Designing a minibinder against Serratia GspS

The target is the type II secretion system pilot lipoprotein GspS from Serratia: MKKLILLSFVSCNILLTGCATSTQSNTDPTLNGQHQQQLAALIAGSEYLKENCQRSDIPAMSVLTKTAISEAKKKQWPVDETLSDTLPTEARNIINRLNQDPTPVAQKCAYFNQSLATFIEASRRQ

The starting binder has 64 residues: PPPSRSVLFEIVAIIIVAANFLGLGPGGEDEFDPEPVVRRLVRLFGPEAEDDAREFVREQAKSQ

Here is the predicted structure of the unmutated complex.
């Protein structure tokens, strides 16, 4: 099944020719941007609960990061070494932005408690 | 009420989508269904958020 892909496309495209993904995949995984944002959000929301919502049962950020990477690996997401360093940094950026968001803290706590329950449970079993 | 493009909206949307993709939310199947995510965002942020919620969730689903 291998070769047909190269030519199969109608216009081998060409254009932005999606094969431009090749430029993205030279060294860095091309999907890392969205996947990193998604994983960092899980970590950030969990850390926000710990810092602002009295959820002291939530593990340290290093554990949250390992959990996020482990879950991503289970789904066969591309994971490279930079992810373990990038995720905590991006998560902190997200937390800073959340702290500046004017929504009342109690409402933020309610949203994150509902959306993160399964991820937090996974992190506590790590 | 927070605008539908607020930081909180974006992060909650990303969290709900990410949890779904990772099998940590309701469903967790191979096929992503945006409807439960959009409904949750609309419940949290109000009915005026629906169009932005659908667009945001659709954009996040491209990573699947």
């Amino acid at each position: 099944m291998k070769k047909l892909i190269l030519l199969s496309f109608v216009s081998c495209n060409i254009l932005l020719t999606g094969c431009a993904t090749s430029t993205q995949s030279n060294t860095d995984p091309t999907l890392n941007g969205q996947h990193q944002q998604q994983l960092a959000a899980l970590i950030a929301g969990s850390e926000y609960l710990k810092e602002n919502c009295q959820r002291s049962d939530i593990p340290a950020m290093s554990v949250l990061t390992k959990t996020a990477i482990s879950e991503a690996k289970k789904k066969q997401w591309p994971v490279d070494e930079t992810l373990s360093d990038t995720l905590p940094t991006e998560a902190r950026n997200i937390i800073n932005r959340l702290n500046q968001d004017p929504t009342p803290v109690a409402q933020k706590c309610a949203y994150f408690n509902q959306s993160l329950a399964t991820f937090i449970e996974a992190s506590r079993r790590q | 009420p927070p605008p539908s493009r607020s930081v909180l909206f974006e992060i909650v949307a990303i969290i709900i989508v990410a949890a779904n993709f990772l099998g940590l939310g309701p469903g967790g199947e191979d096929e992503f269904d945006p409807e439960p995510v959009v409904r949750r965002l609309v419940r949290l942020f109000g009915p005026e958020a629906e169009d932005d919620a659908r667009e945001f969730v659709r954009e996040q689903a491209k990573s699947q």

The site is mostly helical. The binder's first helix lies across a hydrophobic surface formed by target Ala41, Leu42, Ile94, Leu98, Tyr111, Phe112 and Leu116. Its second helix meets target Tyr111 and Gln114, and its third reaches target Gln34, His35 and Gln38. All structures and effects on binding here are computed, not measured.

Each trial changes the best design so far, initially the starting binder, and is compared with it. Target residues are always marked as such; all others belong to the binder.

Problem 1. What does Val7Phe/Leu22Gln/Ser63Leu do to complex formation?

Solution. It is predicted to be about the same, so nothing is kept. In the first helix, Phe7 adds contact with target Ile94, while Gln22 trades nonpolar contacts for a hydrogen bond to target Glu71. In the third, Leu63 lacks serine's hydrogen bond to target Gln38. Gains and losses may cancel.

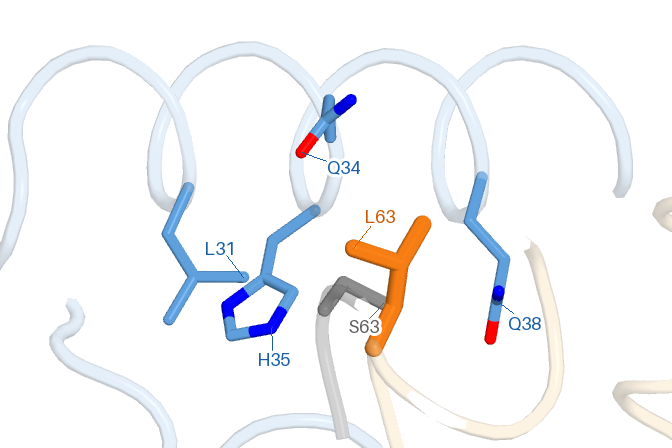
Ser63Leu near target Gln34, His35 and Gln38, with the old side chain gray, the new one orange and target residues blue. Throughout, dashed lines are the polar contacts of just the one model drawn; the text follows the consensus of the predictions, so the two can differ.

Problem 2. How does binding shift, if at all, with Glu10Arg/Val12Tyr/Leu24Asn?

Solution. Predicted binding shifts downward. Arg10 loses the salt bridge to target Arg97, putting like charge in its place. Asn24, in the loop after the first helix, gives up leucine's contacts with target Glu71, Thr118 and Phe119. Either loss could be responsible, while Tyr12 keeps valine's partners.

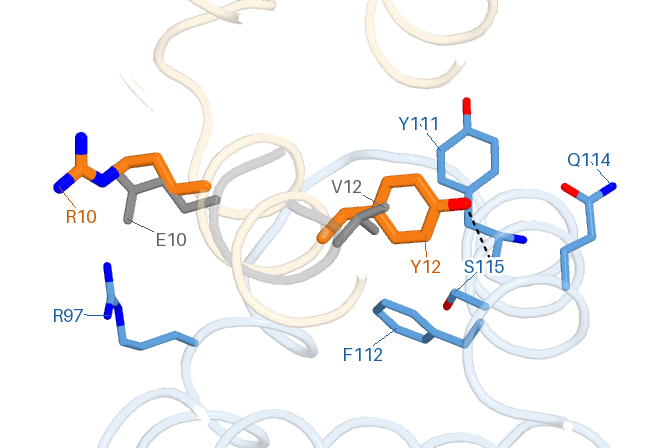
Val12Tyr and Glu10Arg with target Arg97, Tyr111 and Phe112.

Problem 3. Does Val7Ala/Gln60Glu affect binding?

Solution. It doesn't appear to in the model, and neither change is kept. Ala7 retreats from target Arg97 and Leu98, while Glu60 preserves the third helix's hydrogen bond to target Gln38. Valine's bulk seems dispensable here.

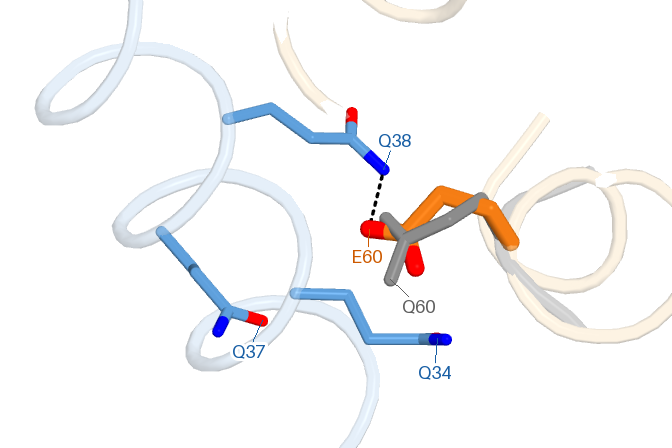
Gln60Glu beside target Gln34, Gln37 and Gln38.

Problem 4. What happens to complex formation with Leu8Pro/Ile15Lys?

Solution. It is predicted to be strongly disfavoured, and the binder cannot be placed reliably. Ile15 sat among target Ala41, Leu42, Phe112 and Leu116, where burying a charge would be costly. Proline may also distort the first helix near target Asp101.

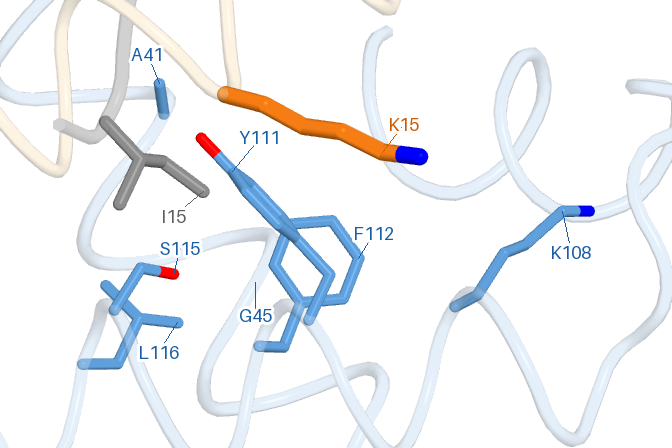
Ile15Lys among target Ala41, Phe112, Ser115 and Leu116.

Problem 5. Which way, if any, does Leu8Ala/Ile14Arg/Ser63Ala move binding?

Solution. Predicted binding moves upward, making this the best design so far. Ala8 sheds contacts with target Thr103, Tyr111 and Phe112, while neighbouring Val7 gains a backbone hydrogen bond to target Asp101, perhaps because the helix settles more easily. Arg14 keeps isoleucine's partners, target Gln37, Gln38 and Ala41, and may suit this polar rim. Ala63 loses its hydrogen bonds, but Gln64 gains one to target His35. The credit cannot be divided.

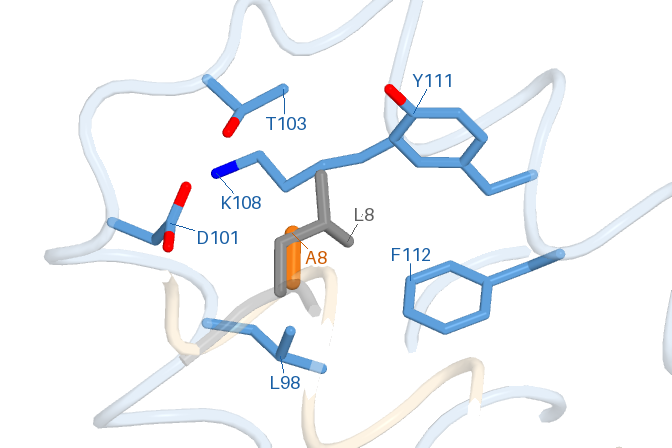
Leu8Ala near target Asp101, Lys108, Tyr111 and Phe112.

Problem 6. Does Pro2Val/Ile15Arg/Glu59Arg alter binding?

Solution. It seems to: predicted binding weakens sharply. Positions 2 and 59 have little contact with the target before or after. Arg15 still lies against target Ala41, Leu42, Phe112 and Leu116, so a charge in hydrophobic surroundings is again the likely problem. Arg40 also loses its hydrogen bond to the backbone of target Gln114.

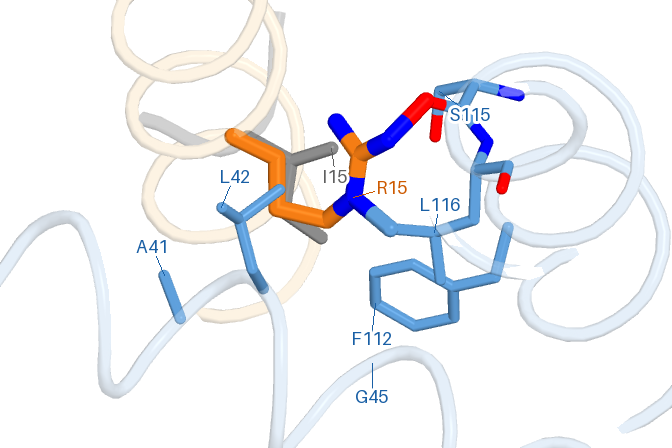
Ile15Arg among target Ala41, Leu42, Phe112 and Leu116.

Problem 7. How does complex formation fare with Ala8Gln/Leu22Trp/Glu59Lys?

Solution. It is predicted to be heavily disfavoured, with no dependable arrangement of the two proteins. Tryptophan may crowd leucine's place by target Glu71, Lys75 and Trp77, and glutamine may fit poorly near target Lys108, but there are no reliable contacts to confirm either.

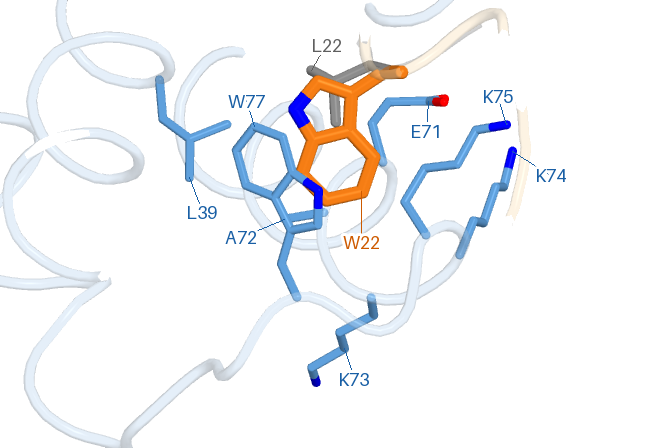
Leu22Trp, laid onto the earlier design's pose, near target Glu71, Lys75 and Trp77.

Problem 8. Can you tell how binding shifts, if at all, with Ile11Phe/Leu24Tyr/Arg40Ile?

Solution. It shifts far downward in the prediction. Phe11 loses isoleucine's contacts with target Leu98 and Phe112, suggesting the ring does not fit there. Tyr24, like asparagine earlier, leaves target Thr118 and Phe119. In the second helix, Ile40 cannot supply arginine's hydrogen bond to target Gln114. All three may contribute.

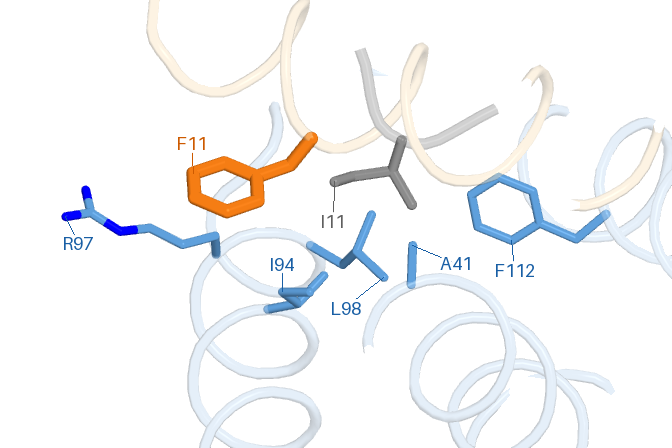
Ile11Phe with target Ile94, Arg97, Leu98 and Phe112.

Problem 9. Is binding affected by Ser6Thr/Phe21Gln?

Solution. It doesn't appear to be in the model, so neither change is kept. Thr6, just before the first helix, only grazes target Asp101 and Thr103. Gln21 replaces a loosely engaged ring with a hydrogen bond to target Gln38. New contacts from Pro1 to target Pro102 and Ala8 to target Tyr111 bring no evident benefit.

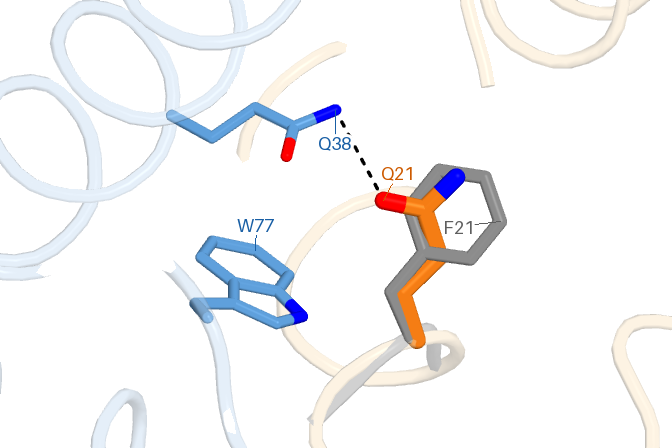
Phe21Gln beside target Gln38 and Trp77.

Problem 10. What effect does Val7Ala/Ala8Gly/Glu10Phe have on complex formation?

Solution. It is predicted to be strongly disfavoured. The binder shifts, losing both backbone hydrogen bonds to target Asp101 and the salt bridge to target Arg97. Since Ala7 was tolerated earlier, suspicion falls on the missing acid at position 10 and on glycine, which tends to loosen helices.

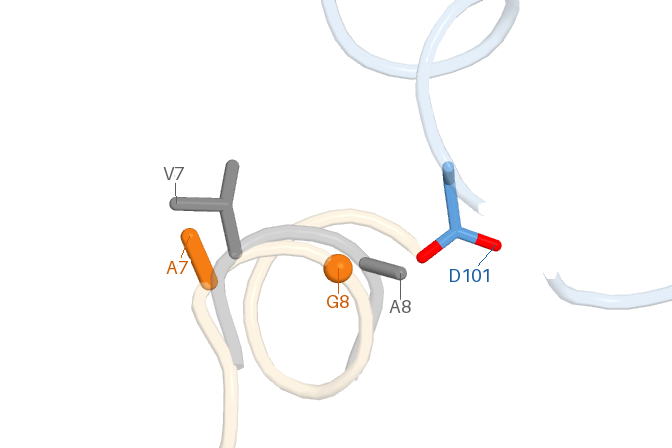
Ala8Gly and Val7Ala near target Asp101, with the old binder laid onto the new pose.

Problem 11. Where, if anywhere, does Ser6Thr/Ala19Leu take binding?

Solution. Predicted binding goes upward, and this becomes the best design so far. Leu19, in the first helix, rests against target Leu42, which alanine only brushed, although Leu24 loses its packing with target Thr118 and Phe119. Thr6 and the contacts gained by Pro1 and Ala8 all appeared in trial 9 without benefit, so the added hydrophobic contact is the likelier cause.

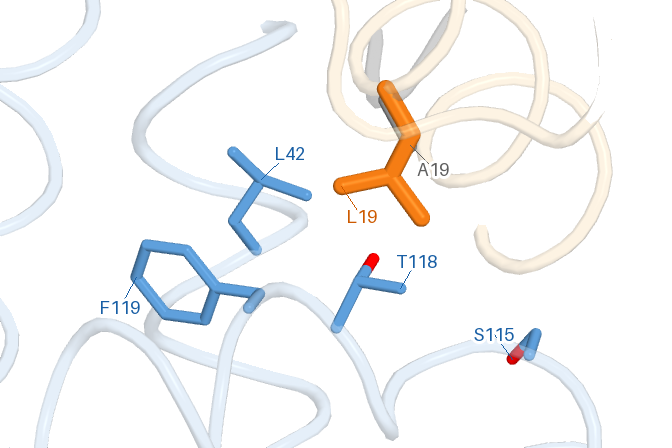
Ala19Leu with target Leu42, Ser115, Thr118 and Phe119.

Problem 12. Does Glu29Lys/Gln60Phe make a difference to binding?

Solution. It seems to: modelled binding weakens. Phe60 touches target Gln34 and Gln38 but loses the hydrogen bonds to both, which glutamine made. In the loop, Lys29 replaces an acid that lay near target Lys75, possibly adding repulsion.

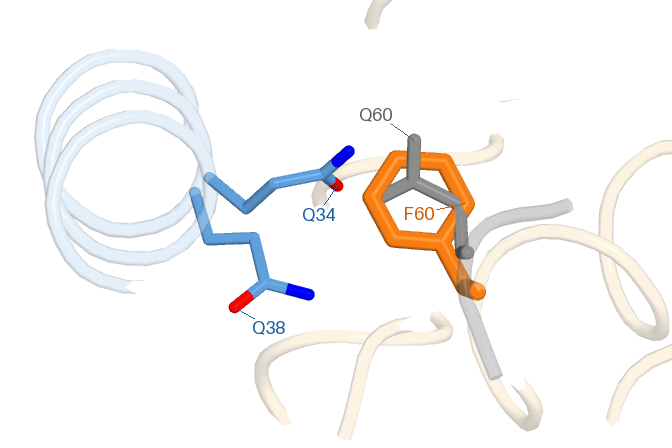
Gln60Phe beside target Gln34 and Gln38.

Problem 13. How does complex formation respond to Val7Ala/Pro36Ala?

Solution. It is predicted to be essentially unaffected, and nothing is kept. Ala7 lets go of target Arg97 and Leu98 but retains the backbone hydrogen bond to target Asp101, which needs no particular side chain. Position 36, in the second helix, makes no lasting target contact either way.

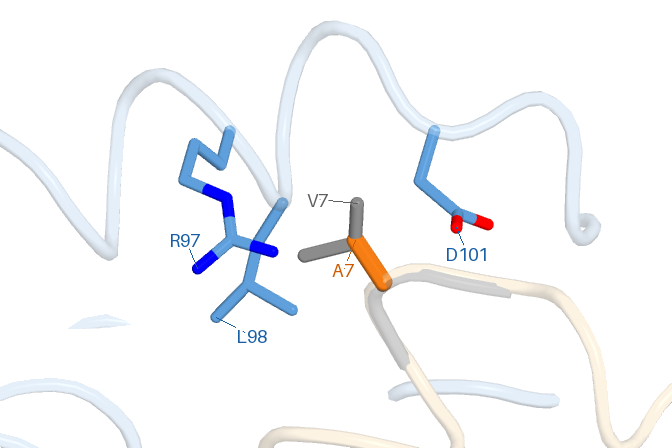
Val7Ala near target Arg97, Leu98 and Asp101.

Problem 14. What shift in binding, if any, follows Ala18Ile/Ala63Glu?

Solution. A downward shift is predicted. Ile18 adds target Leu39 and Trp77 to alanine's partners, Gln38 and Leu42, but Arg14 and Leu22 lose contacts. The larger side chain may wedge the first helix away. Glu63 also brings a charge against target Gln34, so the cause is uncertain.

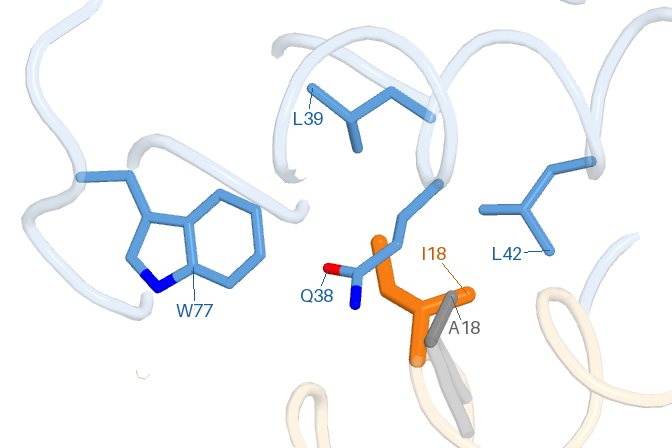
Ala18Ile among target Gln38, Leu39, Leu42 and Trp77.

Problem 15. Does Leu22Ala/Leu44Glu/Phe45Tyr influence binding?

Solution. It seems to: predicted binding weakens greatly. Ala22 touches target Lys75 but no longer reaches target Glu71 and Trp77. In the second helix, Glu44 largely withdraws from target Tyr111 and Gln114, while Tyr45 keeps its contact with that tyrosine. Losing two hydrophobic leucines is a plausible explanation.

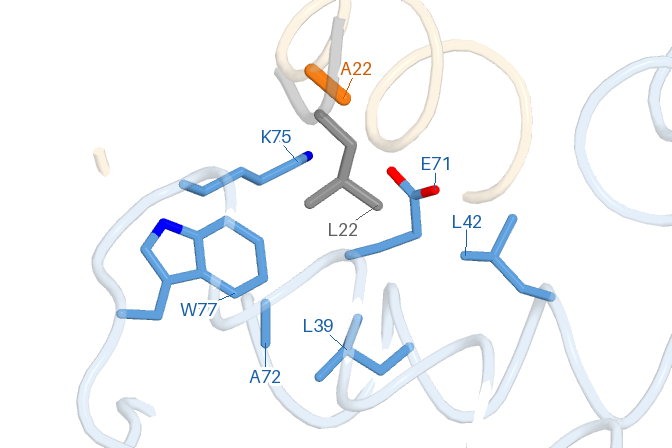
Leu22Ala near target Glu71, Lys75 and Trp77.

Problem 16. What becomes of complex formation with Glu10Asp/Arg14Lys?

Solution. It is predicted to be disfavoured, although both charges are preserved. The shorter Asp10 no longer forms the salt bridge with target Arg97, and Lys14 loses contact with target Gln38. Reach and shape appear to matter as well as charge.

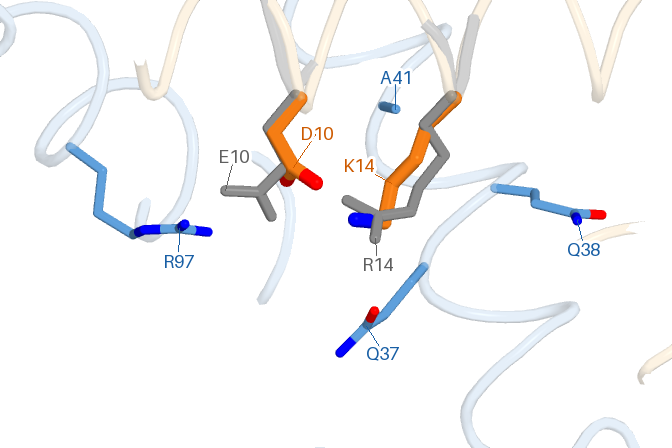
Arg14Lys and Glu10Asp with target Gln37, Gln38, Ala41 and Arg97.

Problem 17. How, if at all, does binding move with Ala8Leu/Leu19Pro/Glu29Leu?

Solution. Predicted binding drops steeply. Pro19 loses the contact with target Leu42 and probably disrupts the first helix. Leu8 touches target Asp101 instead of target Lys108 and Tyr111, and Leu29 makes no lasting contact. The starting binder accommodated Leu8, making proline the stronger suspect.

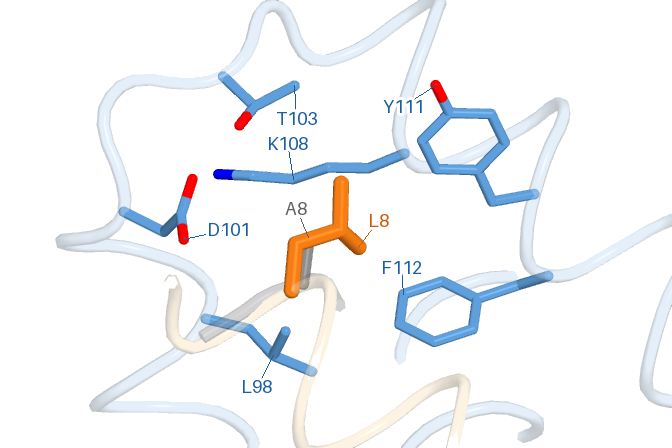
Ala8Leu near target Asp101, Lys108 and Tyr111.

The best design overall comes from trial 11 and carries Ser6Thr/Leu8Ala/Ile14Arg/Ala19Leu/Ser63Ala. It is predicted to bind far better than the start, with a confidently modelled interface: PPPSRTVAFEIVARIIVALNFLGLGPGGEDEFDPEPVVRRLVRLFGPEAEDDAREFVREQAKAQ

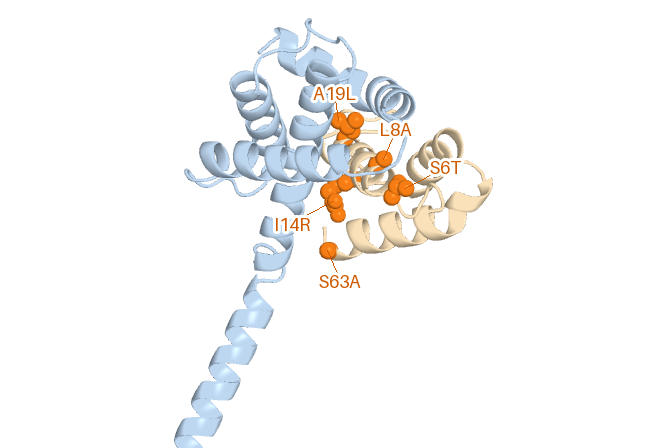
The final complex, with the target pale blue, the binder pale orange and side chains that differ from the start as orange spheres.

Although changes were tested in groups, the predictions favour an unbroken first helix with an aliphatic face: Ile11 against target Ile94, Leu98 and Phe112, Ile15 among target Ala41, Leu42, Phe112 and Leu116, and Leu19 on target Leu42. Alanine suits positions 8 and 18. Leucines at 22 and 24 cover the edge by target Glu71, while Val12, Leu44 and Phe45 surround target Tyr111.

Around this core, they favour long polar side chains: Glu10 for target Arg97, Arg14 beside target Gln37 and Gln38, Arg40 for the backbone of target Gln114, and a hydrogen-bonding residue at 60 for target Gln38. Positions 7 and 21 appear tolerant. The predictions argue against charge at 15 or 44, extra bulk at 11 or 18, proline or glycine in the first helix, and anything that breaks the salt bridge to target Arg97.